Interface edits in an antibody Fv against the GAT domain of TOM1-like protein 7

The starting design is an antibody Fv modelled against the GAT domain of Arabidopsis thaliana TOM1-like protein 7, where it sits across a short loop and the helices on either side. Structures and outcomes alike are computed, not measured, with each effect on binding judged from the interface of a predicted complex.

Target sequence: EIESLSLSSLESMRNVMDLVNDMVQAVNPSDKSALKDELIVDLVEQCRSNQKKLIQMLTTTADEDVLARGLELNDSLQVVLARHDAIAS

Starting design: VH: QVQLVQSGAEVKKPGSSVKVSCKASGGTFNNYAIHWVRQAPGQGLEWIGRIIPILGTANYNQKFKGRATITADKSTSTAYMELSSLRSEDTAVYYCARRDYLGDAPVIYWGQGTLVTVSS VL: QIQLTQSPSSLSASVGDRVTITCSASSSVSSVYWYQQKPGKAPKAWIYYTSRLQSGVPSRFSGSGSGTDYTLTISSLQPEDFATYYCQQHYYLPYTFGGGTKVEIK

The predicted pose of the binder on its target:
């Protein structure tokens, strides 16, 4: 059975992304060790997993409202993950 | 603000092809579906298909599959719809459209339309 | 493919009249959208998610319905409401529009 993309699942994914974004923005750029905290690592990996699932589901999404909102979330996820990756490198 | 600017009117002979462009300005391009809709004179609206540039995928109304090709050029923020084997019934105004959101409310941008006339 | 049948195909009414336009789907859809189109112009989004008014749409417009039966209502028709109204479903591919309802003011 294939999972379908829904407005509620998009909201759940956005909530995780927003938490990651807040945590990444609070990190002191000169102190990389803050990004090794188990909570941040777990949430960042959840965002990566969510993005992979989202991209897969977008290819089969017929509902235009869900599609448009999912595409917006994908763009936001890319920005947040890129911000994390820039500091972590 | 997003604007969709389409190529100019075309007059075509039956059996030929037409390619209509739709250039987006303002905002981002890749993360939005671009739709093509046509309207024959005095008739209603008919969905032709869509393209999702970041995914590289297009979906077509079965009526046009085999004749319609929808593409996008991300570097120029331009979508294209090509219709081949033209017939007089293909005479219509062709629109591109894009759905965006401000918060929870949709915003739908339409191009100005491109009249394609197929005359024998 | 989901067929949307609009009724009536055209109507003529006086300023101040209540006008109701129906949109019937051949099978159940999650919602419908309504567009207003004036001659020579591109369609405008008017009502989304069946009942929510687009920004700038006067409150005399309303939408309702579920499943296969949907309506657009104008509570007190105004001269600027002369247009053709289309319903649309975009839940199932291919996306489809109703045949339109032309509203003329006497």
């Amino acid at each position: 059975e294939i999972e379908s993309l829904s407005l509620s699942s998009l909201e759940s994914m956005r909530n995780v992304m927003d938490l990651v974004n807040d945590m990444v923005q609070a990190v002191n750029p000169s102190d990389k060790s803050a990004l090794k905290d188990e909570l941040i690592v777990d949430l960042v990996e959840q965002c990566r997993s969510n993005q992979k699932k989202l991209i897969q589901m977008l290819t089969t999404t017929a509902d235009e409202d869900v599609l448009a909102r999912g595409l917006e979330l994908n763009d936001s996820l890319q920005v947040v993950l890129a911000r994390h990756d820039a500091i972590a490198s | 603000q997003v604007q969709l600017v389409q190529s100019g009117a075309e007059v075509k002979k039956p059996g030929s092809s037409v390619k209509v462009s739709c250039k987006a300005s303002g905002g981002t391009f890749n993360n939005y579906a671009i739709h093509w809709v046509r309207q024959a004179p005095g008739q209603g609206l008919e969905w032709i298909g869509r393209i999702i540039p970041i995914l590289g995928t297009a979906n077509y109304n079965q009526k046009f599959k085999g004749r319609a090709t929808i593409t996008a050029d991300k570097s120029t923020s331009t979508a294209y719809m090509e219709l081949s084997s033209l017939r007089s019934e293909d005479t219509a105004v062709y629109y591109c459209a894009r759905r965006d959101y401000l918060g929870d409310a949709p915003v739908i941008y339409w191009g100005q339309g491109t009249l394609v006339t197929v005359s024998s | 493919q989901i067929q949307l049948t609009q009724s009536p195909s055209s109507l003529s009414a006086s300023v101040g009249d209540r006008v109701t336009i129906t949109c019937s789907a051949s099978s159940s859809v999650s919602s419908v959208y309504w567009y207003q189109q004036k001659p020579g112009k591109a369609p405008k989004a008017w009502i989304y998610y069946t009942s929510r008014l687009q920004s700038g749409v006067p409150s005399r417009f309303s939408g309702s319905g579920s499943g296969t039966d949907y309506t657009l209502t104008i509570s007190s028709l105004q001269p600027e409401d002369f247009a053709t109204y289309y319903c649309q479903q975009h839940y199932y591919l291919p996306y489809t529009f109703g045949g339109g309802t032309k509203v003329e003011i006497k």

Numbering is sequential along each chain and follows no antibody scheme. Binder residues are labelled heavy or light, and all others belong to the target.

The Fv surrounds the acidic target pair E64 and D65. E64 forms a salt bridge with heavy R50 and hydrogen bonds with heavy H35 and light Y95. D65 forms a salt bridge with heavy R99 and hydrogen bonds with heavy Y101, light Y33 and light H90. Nearby, heavy I52 and heavy L55 cover a largely hydrophobic patch of L58, T59, L67 and L71. Each design is compared with its parent, the best design up to that point.

Design 1 combines heavy N31S, heavy D104G and light H90S, and predicted binding moves neither up nor down. In the parent, heavy N31 hydrogen-bonds to D75, heavy D104 pairs with R69, and light H90 engages E64 and D65. Smaller side chains would be expected to give up some of these contacts, but the new pose is too uncertain to tell.

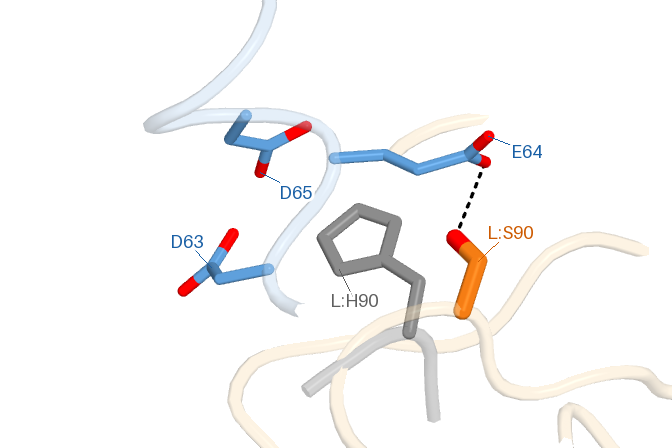
Light H90S beside target D63, E64 and D65, with the old side chain gray, the new one orange and target residues blue. The close-ups each come from a single predicted structure, whose polar contacts are dashed; the text goes by what most predictions agree on, which may be fewer bonds.

Design 2, with heavy N31Y, heavy H35R and heavy D104Y, looks like neither a better nor a worse binder than the parent in the model. Larger side chains replace polar partners of D75, E64 and R69. The Fv is not reliably placed, so how the added bulk fits is unknown.

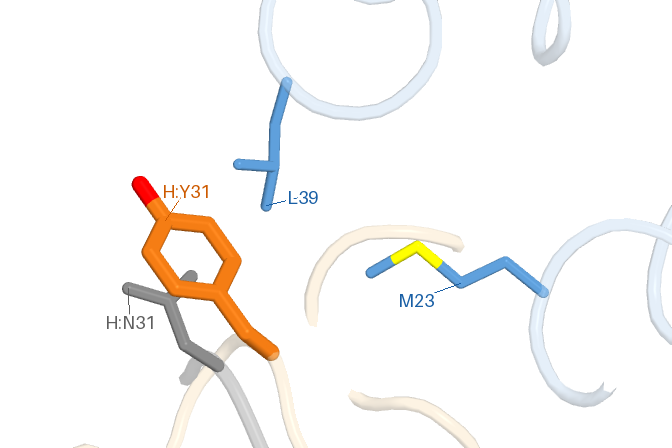
Heavy N31Y with target M23 and L39, the parent overlaid on the new pose.

Design 3 carries heavy R99Q, light H90S and light Y91S, and the computed outcome is flat for binding. The edits remove the charge facing D65 and the rings lying against D63 to D65. No dependable pose emerges to explain why this costs so little.

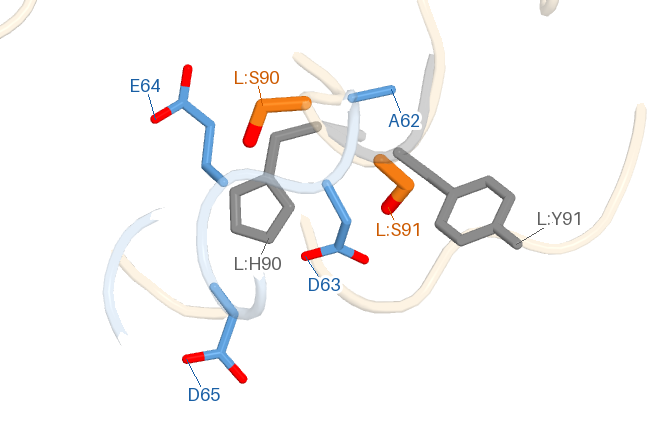
Light H90S and light Y91S with target A62 to D65.

Design 4 introduces heavy I52M, heavy L55R and heavy D104A, and modelled binding stays about level with the parent. Arginine brings a charge to a position that lay against L58 and T59, and alanine cannot form the salt bridge to R69. The new contacts are unresolved.

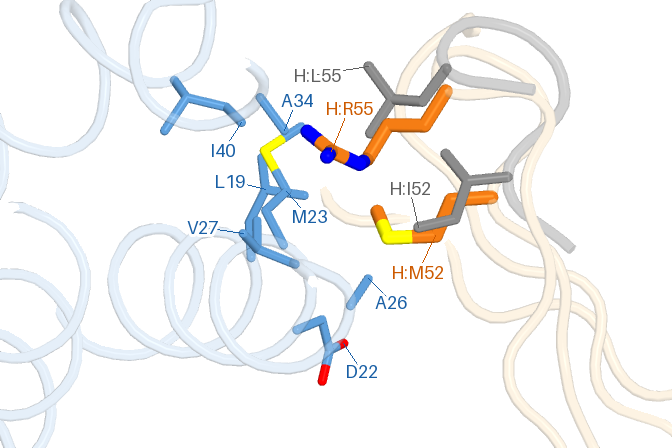
Heavy L55R and heavy I52M with target L19, D22, M23 and neighbouring residues, the parent overlaid on the new pose.

Design 5, with heavy N31F, light S31Y and light H90S, is predicted to bind about as well as the parent. The Fv adopts a different pose. Heavy F31 lies against L39 instead of D75, light Y31 reaches R14 and D18 where the serine had no steady partner, and light S90 leaves E64 and D65. The new aromatic rings thus meet another surface, with no net gain.

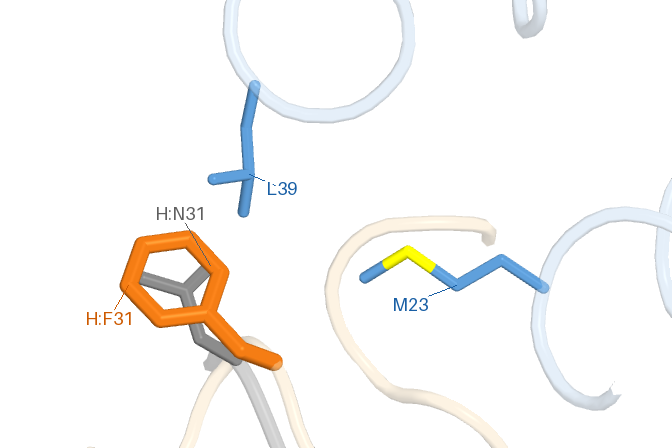
Heavy N31F with target M23 and L39, the parent overlaid on the new pose.

Design 6 carries heavy R99S, light H90S and light L93P, and the computed outcome is negative for binding. It removes side chains that held E64 and D65, along with the leucine against A62, and proline may also reshape CDR-L3. With the pose uncertain, no single edit can be blamed.

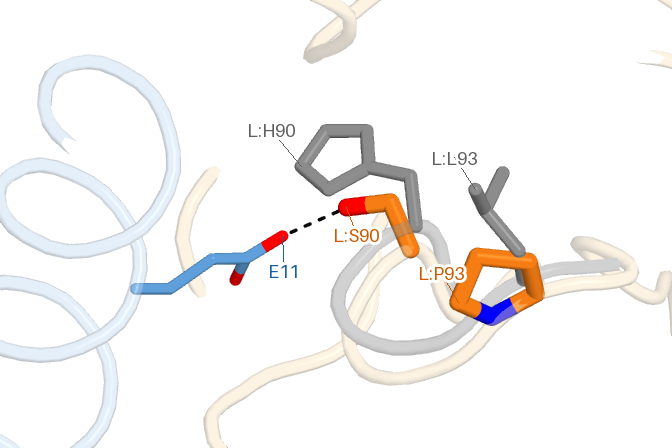
Light H90S and light L93P with target E11, the parent overlaid on the new pose.

Design 7 makes light H90S alone, and predicted binding moves downward. The histidine rests against E64 and D65, hydrogen-bonds to D65, and bonds backbone to backbone with E64. The serine cannot be placed with confidence, but the result suggests that the ring is useful in the context of the starting sequence.

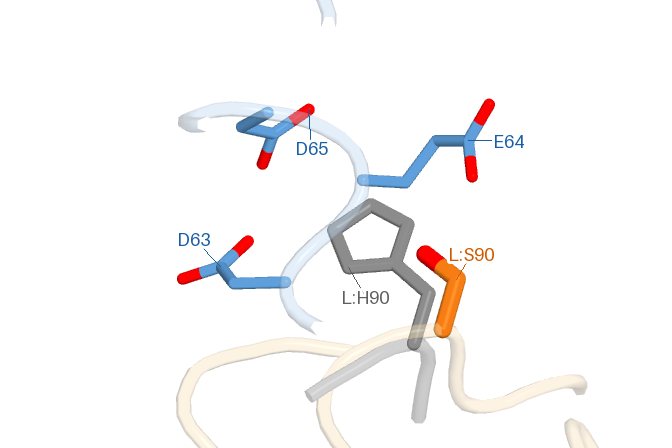
Light H90S with target D63, E64 and D65.

Design 8, with heavy D104G, light Y91N and light L93S, looks like a worse binder than the parent in the model. The original residues pair with R69 and cover D63 and A62. Less cover over the target loop is a plausible cause, although the edits are not separated and the new geometry is unreliable.

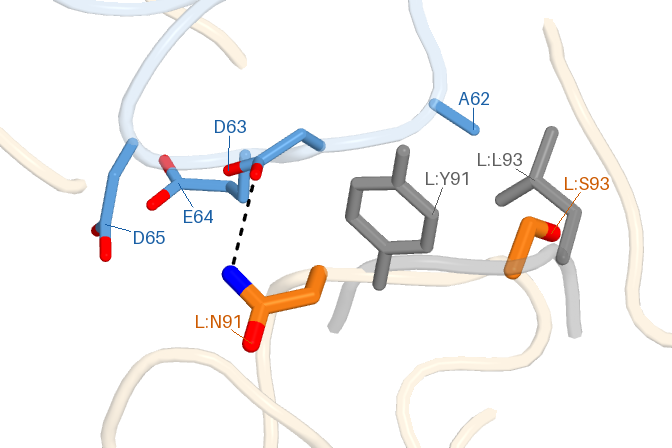
Light Y91N and light L93S with target A62 to D65.

Design 9 combines heavy L55S, light Y49H and light Y95F, and the computed effect on binding is negative. The side chains against L58, T59 and D65 shrink, and light Y95, which hydrogen-bonds to E64 and the A62 backbone, loses its hydroxyl. Any of these could matter, and the model settles on no clear pose.

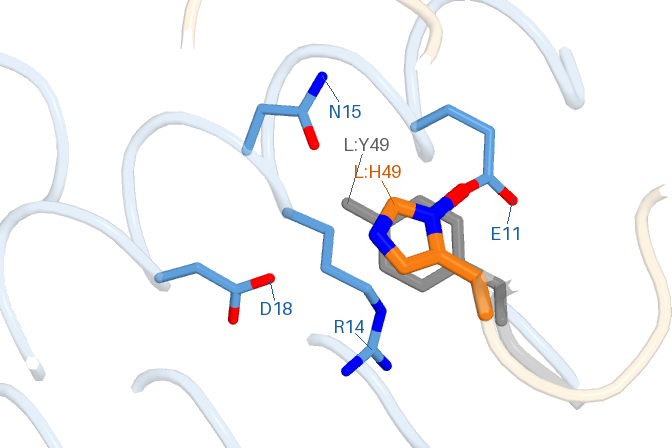
Light Y49H with target E11, R14, N15 and D18, the parent overlaid on the new pose.

Design 10 makes heavy L55N alone, and predicted binding holds level. A polar side chain of similar size replaces the leucine against L58 and T59. Its placement is uncertain, but leucine appears not to be essential here. The starting design remains the parent.

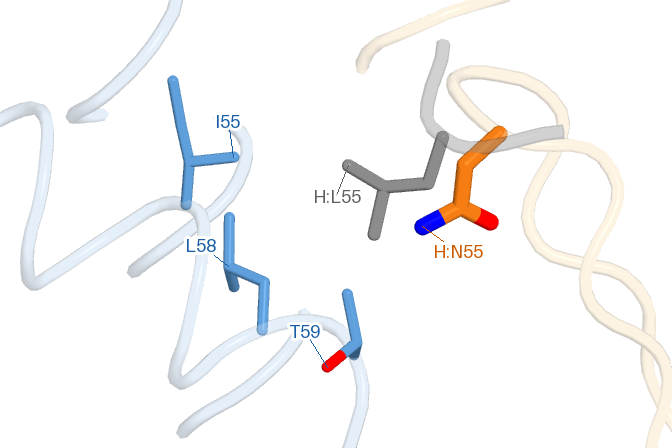
Heavy L55N with target I55, L58 and T59.

Design 11, with light Y49W alone, is predicted to be a better binder than the parent. The tyrosine only rests against D65, whereas the tryptophan also hydrogen-bonds to it. The indole probably suits this carboxylate by offering a broad ring with a well-placed NH donor. This design becomes the parent.

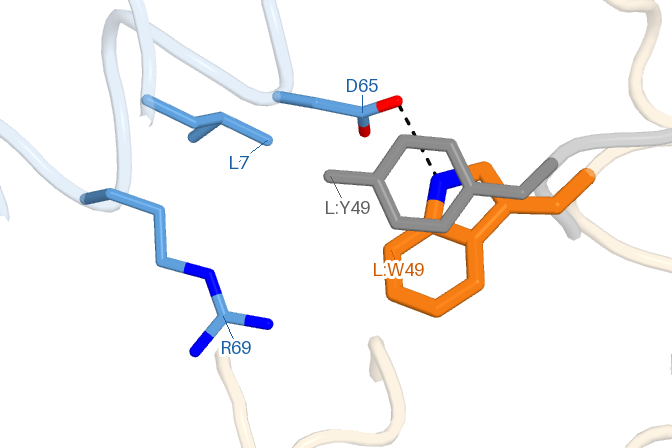
Light Y49W with target L7, D65 and R69.

Design 12 carries heavy T57Y, light W49E and light Y95W, and the computed outcome is flat. Heavy Y57 stays against T59, while light E49 loses D65, perhaps through charge repulsion. Light W95 touches E64 without the tyrosine's hydrogen bonds. New packing elsewhere, including heavy Y32 on A68, may offset these losses. The parent is retained.

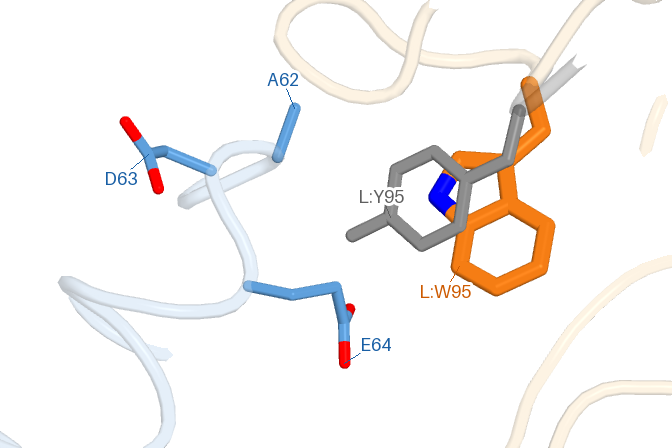
Light Y95W with target A62, D63 and E64.

Design 13 introduces heavy N31G, light H90S and light Y91S, and modelled binding moves slightly upward. Heavy G31 gives up the bond to D75 and both serines give up bonds to D65, although light S90 keeps its backbone bond to E64. Meanwhile heavy H35 settles against E64, light Y33 settles against D65, and light Y95 bonds to the E64 backbone. Smaller side chains may let these neighbours seat more closely, but no edit can be credited individually. All three are carried forward.

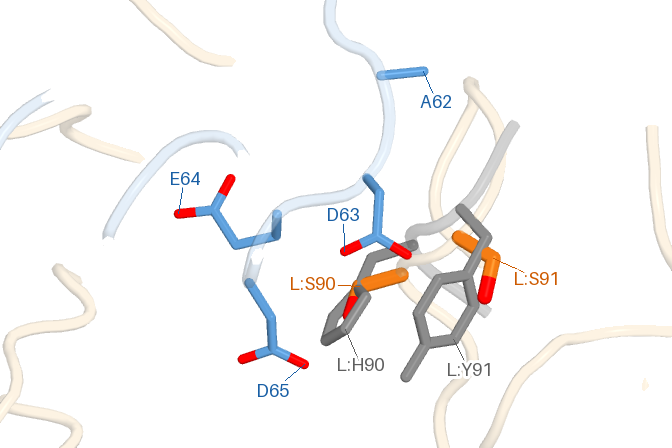
Light H90S and light Y91S with target A62 to D65.

Design 14, with heavy R99K alone, looks neither better nor worse than the parent in the model. The pose shifts, and the salt bridge moves from D65 to E64. Heavy Y101 gains a hydrogen bond to E64, while heavy R50 loses the T61 backbone and heavy I52 loses L71. The changes appear to cancel, and the edit is not kept.

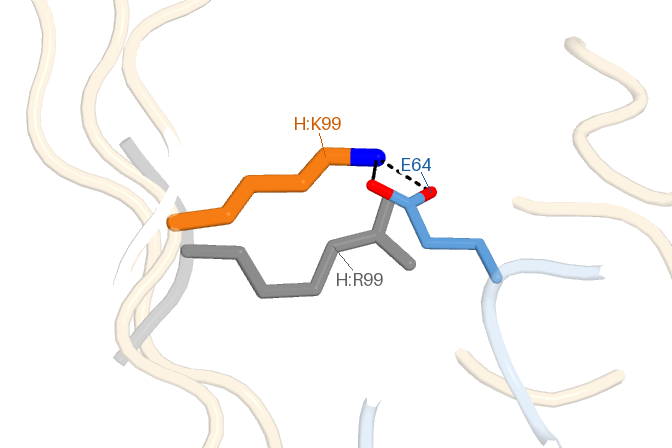
Heavy R99K with target E64, the parent overlaid on the new pose.

Design 15 combines heavy G31V, heavy R50F and heavy Y101W, and the computed outcome is negative for binding. The Fv relocates, with heavy V31 on L39, heavy F50 on A26 and heavy W101 among N15, D18, L19 and D22. The arginine's bond to the T61 backbone and the tyrosine's bond to D65 are gone, and the new surface apparently does not compensate.

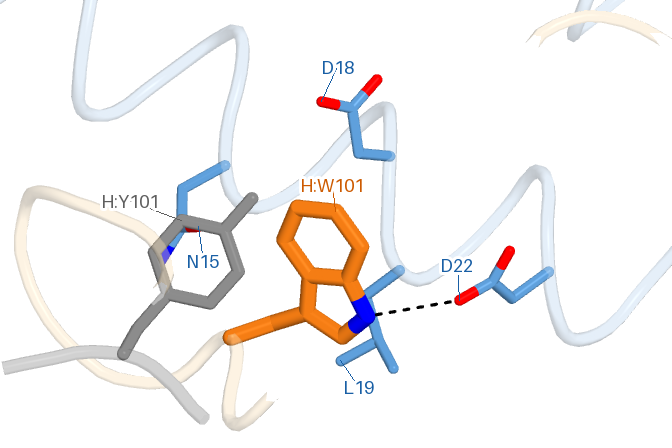
Heavy Y101W with target N15, D18, L19 and D22, the parent overlaid on the new pose.

Design 16 carries heavy G31Q, heavy A33S and light W49Y, and predicted binding falls sharply. The indole that bonded to D65 is removed, and larger or more polar side chains occupy positions that only grazed L67, L71 and D75. They may fit poorly beside the leucines, but without a trustworthy pose the size of the drop is unexplained.

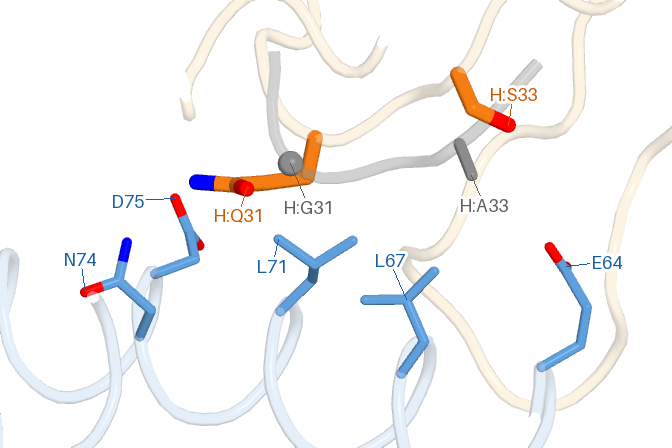
Heavy G31Q and heavy A33S with target E64, L67, L71, N74 and D75.

Design 17, with heavy G31S, heavy R99K and light W49Y, looks like a better binder than the parent in the model. Heavy S31 hydrogen-bonds to D75, which the glycine scarcely reached. Heavy K99 moves the salt bridge from D65 to E64, and light Y49 touches D65 without bonding to it. Heavy Y101 also gains a bond to E64, and heavy L55 reaches L71. Because lysine alone was neutral and tryptophan earlier outperformed tyrosine, the gain probably depends on the serine or on the combination. This design becomes the parent.

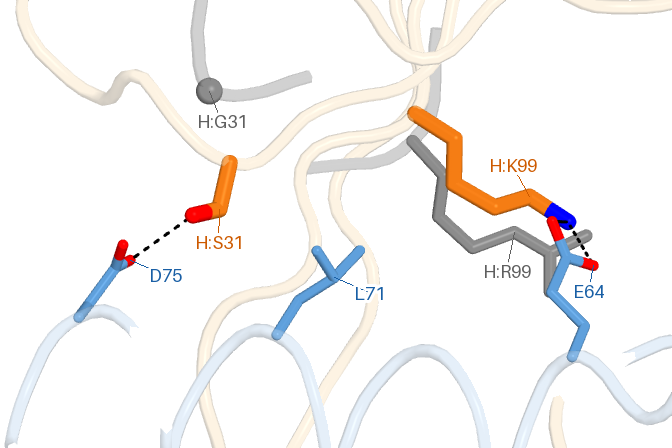
Heavy R99K and heavy G31S with target E64, L71 and D75, the parent overlaid on the new pose.

Design 18 makes heavy F29G alone, and the computed outcome is slightly positive for binding. The phenylalanine lay against D75, whereas the glycine has no lasting contact. Heavy S31 gains a hydrogen bond to the L71 backbone, possibly because CDR-H1 is freer to adjust, although heavy L55 loses L71 and light Y33 loses its bond to D65. The edit is kept.

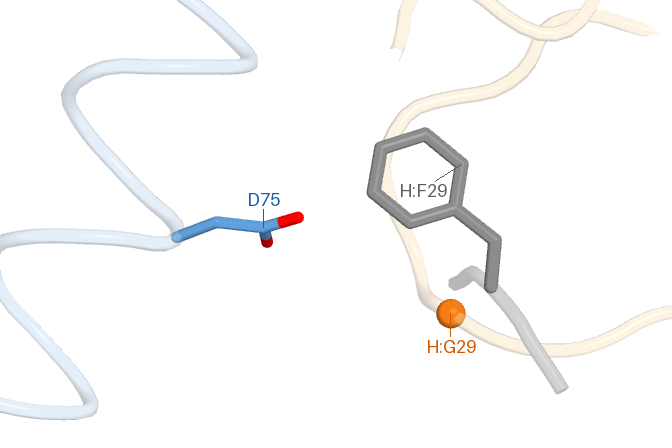
Heavy F29G with target D75.

The best design overall is design 18: VH: QVQLVQSGAEVKKPGSSVKVSCKASGGTGNSYAIHWVRQAPGQGLEWIGRIIPILGTANYNQKFKGRATITADKSTSTAYMELSSLRSEDTAVYYCARKDYLGDAPVIYWGQGTLVTVSS VL: QIQLTQSPSSLSASVGDRVTITCSASSSVSSVYWYQQKPGKAPKAWIYYTSRLQSGVPSRFSGSGSGTDYTLTISSLQPEDFATYYCQQSSYLPYTFGGGTKVEIK

It differs from the start by heavy F29G, heavy N31S, heavy R99K, light H90S and light Y91S, with light position 49 back at tyrosine. Its predicted binding is far better than that of the start, and its interface is modelled with moderate confidence.

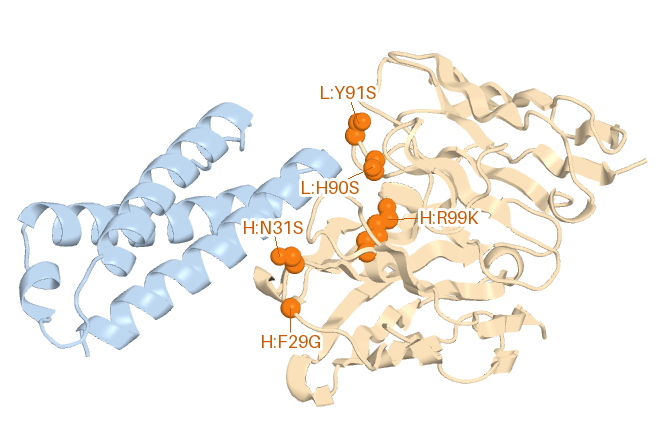
The whole final complex, with the target pale blue, the binder pale orange and side chains that differ from the start as orange spheres.

Against this target, the predictions favor a binder that surrounds E64 with a positive charge and hydrogen-bond donors. Heavy K99 supplies the charge, and heavy H35, heavy Y101 and light S90 supply the hydrogen bonds. On the adjacent target loop, heavy R50 and light Y95 bond to the backbone while light L93 covers A62. Heavy I52, heavy L55 and heavy T57 provide mostly aliphatic packing over the leucine-rich patch, though heavy position 55 tolerates asparagine. Near L71 and D75, the predictions favor small residues, with serine at heavy 31 and glycine at heavy 29.

Other preferences depend on context. Tryptophan at light 49 helps the starting interface but is dispensable later, while serine at light 90 hurts alone and lysine at heavy 99 is neutral alone. The predictions disfavor the combinations that replace light L93, strip the hydroxyl from light Y95 to leave phenylalanine, exchange heavy R50 and heavy Y101 for more hydrophobic rings, or, most strongly, join heavy Q31 and heavy S33 with the loss of light W49.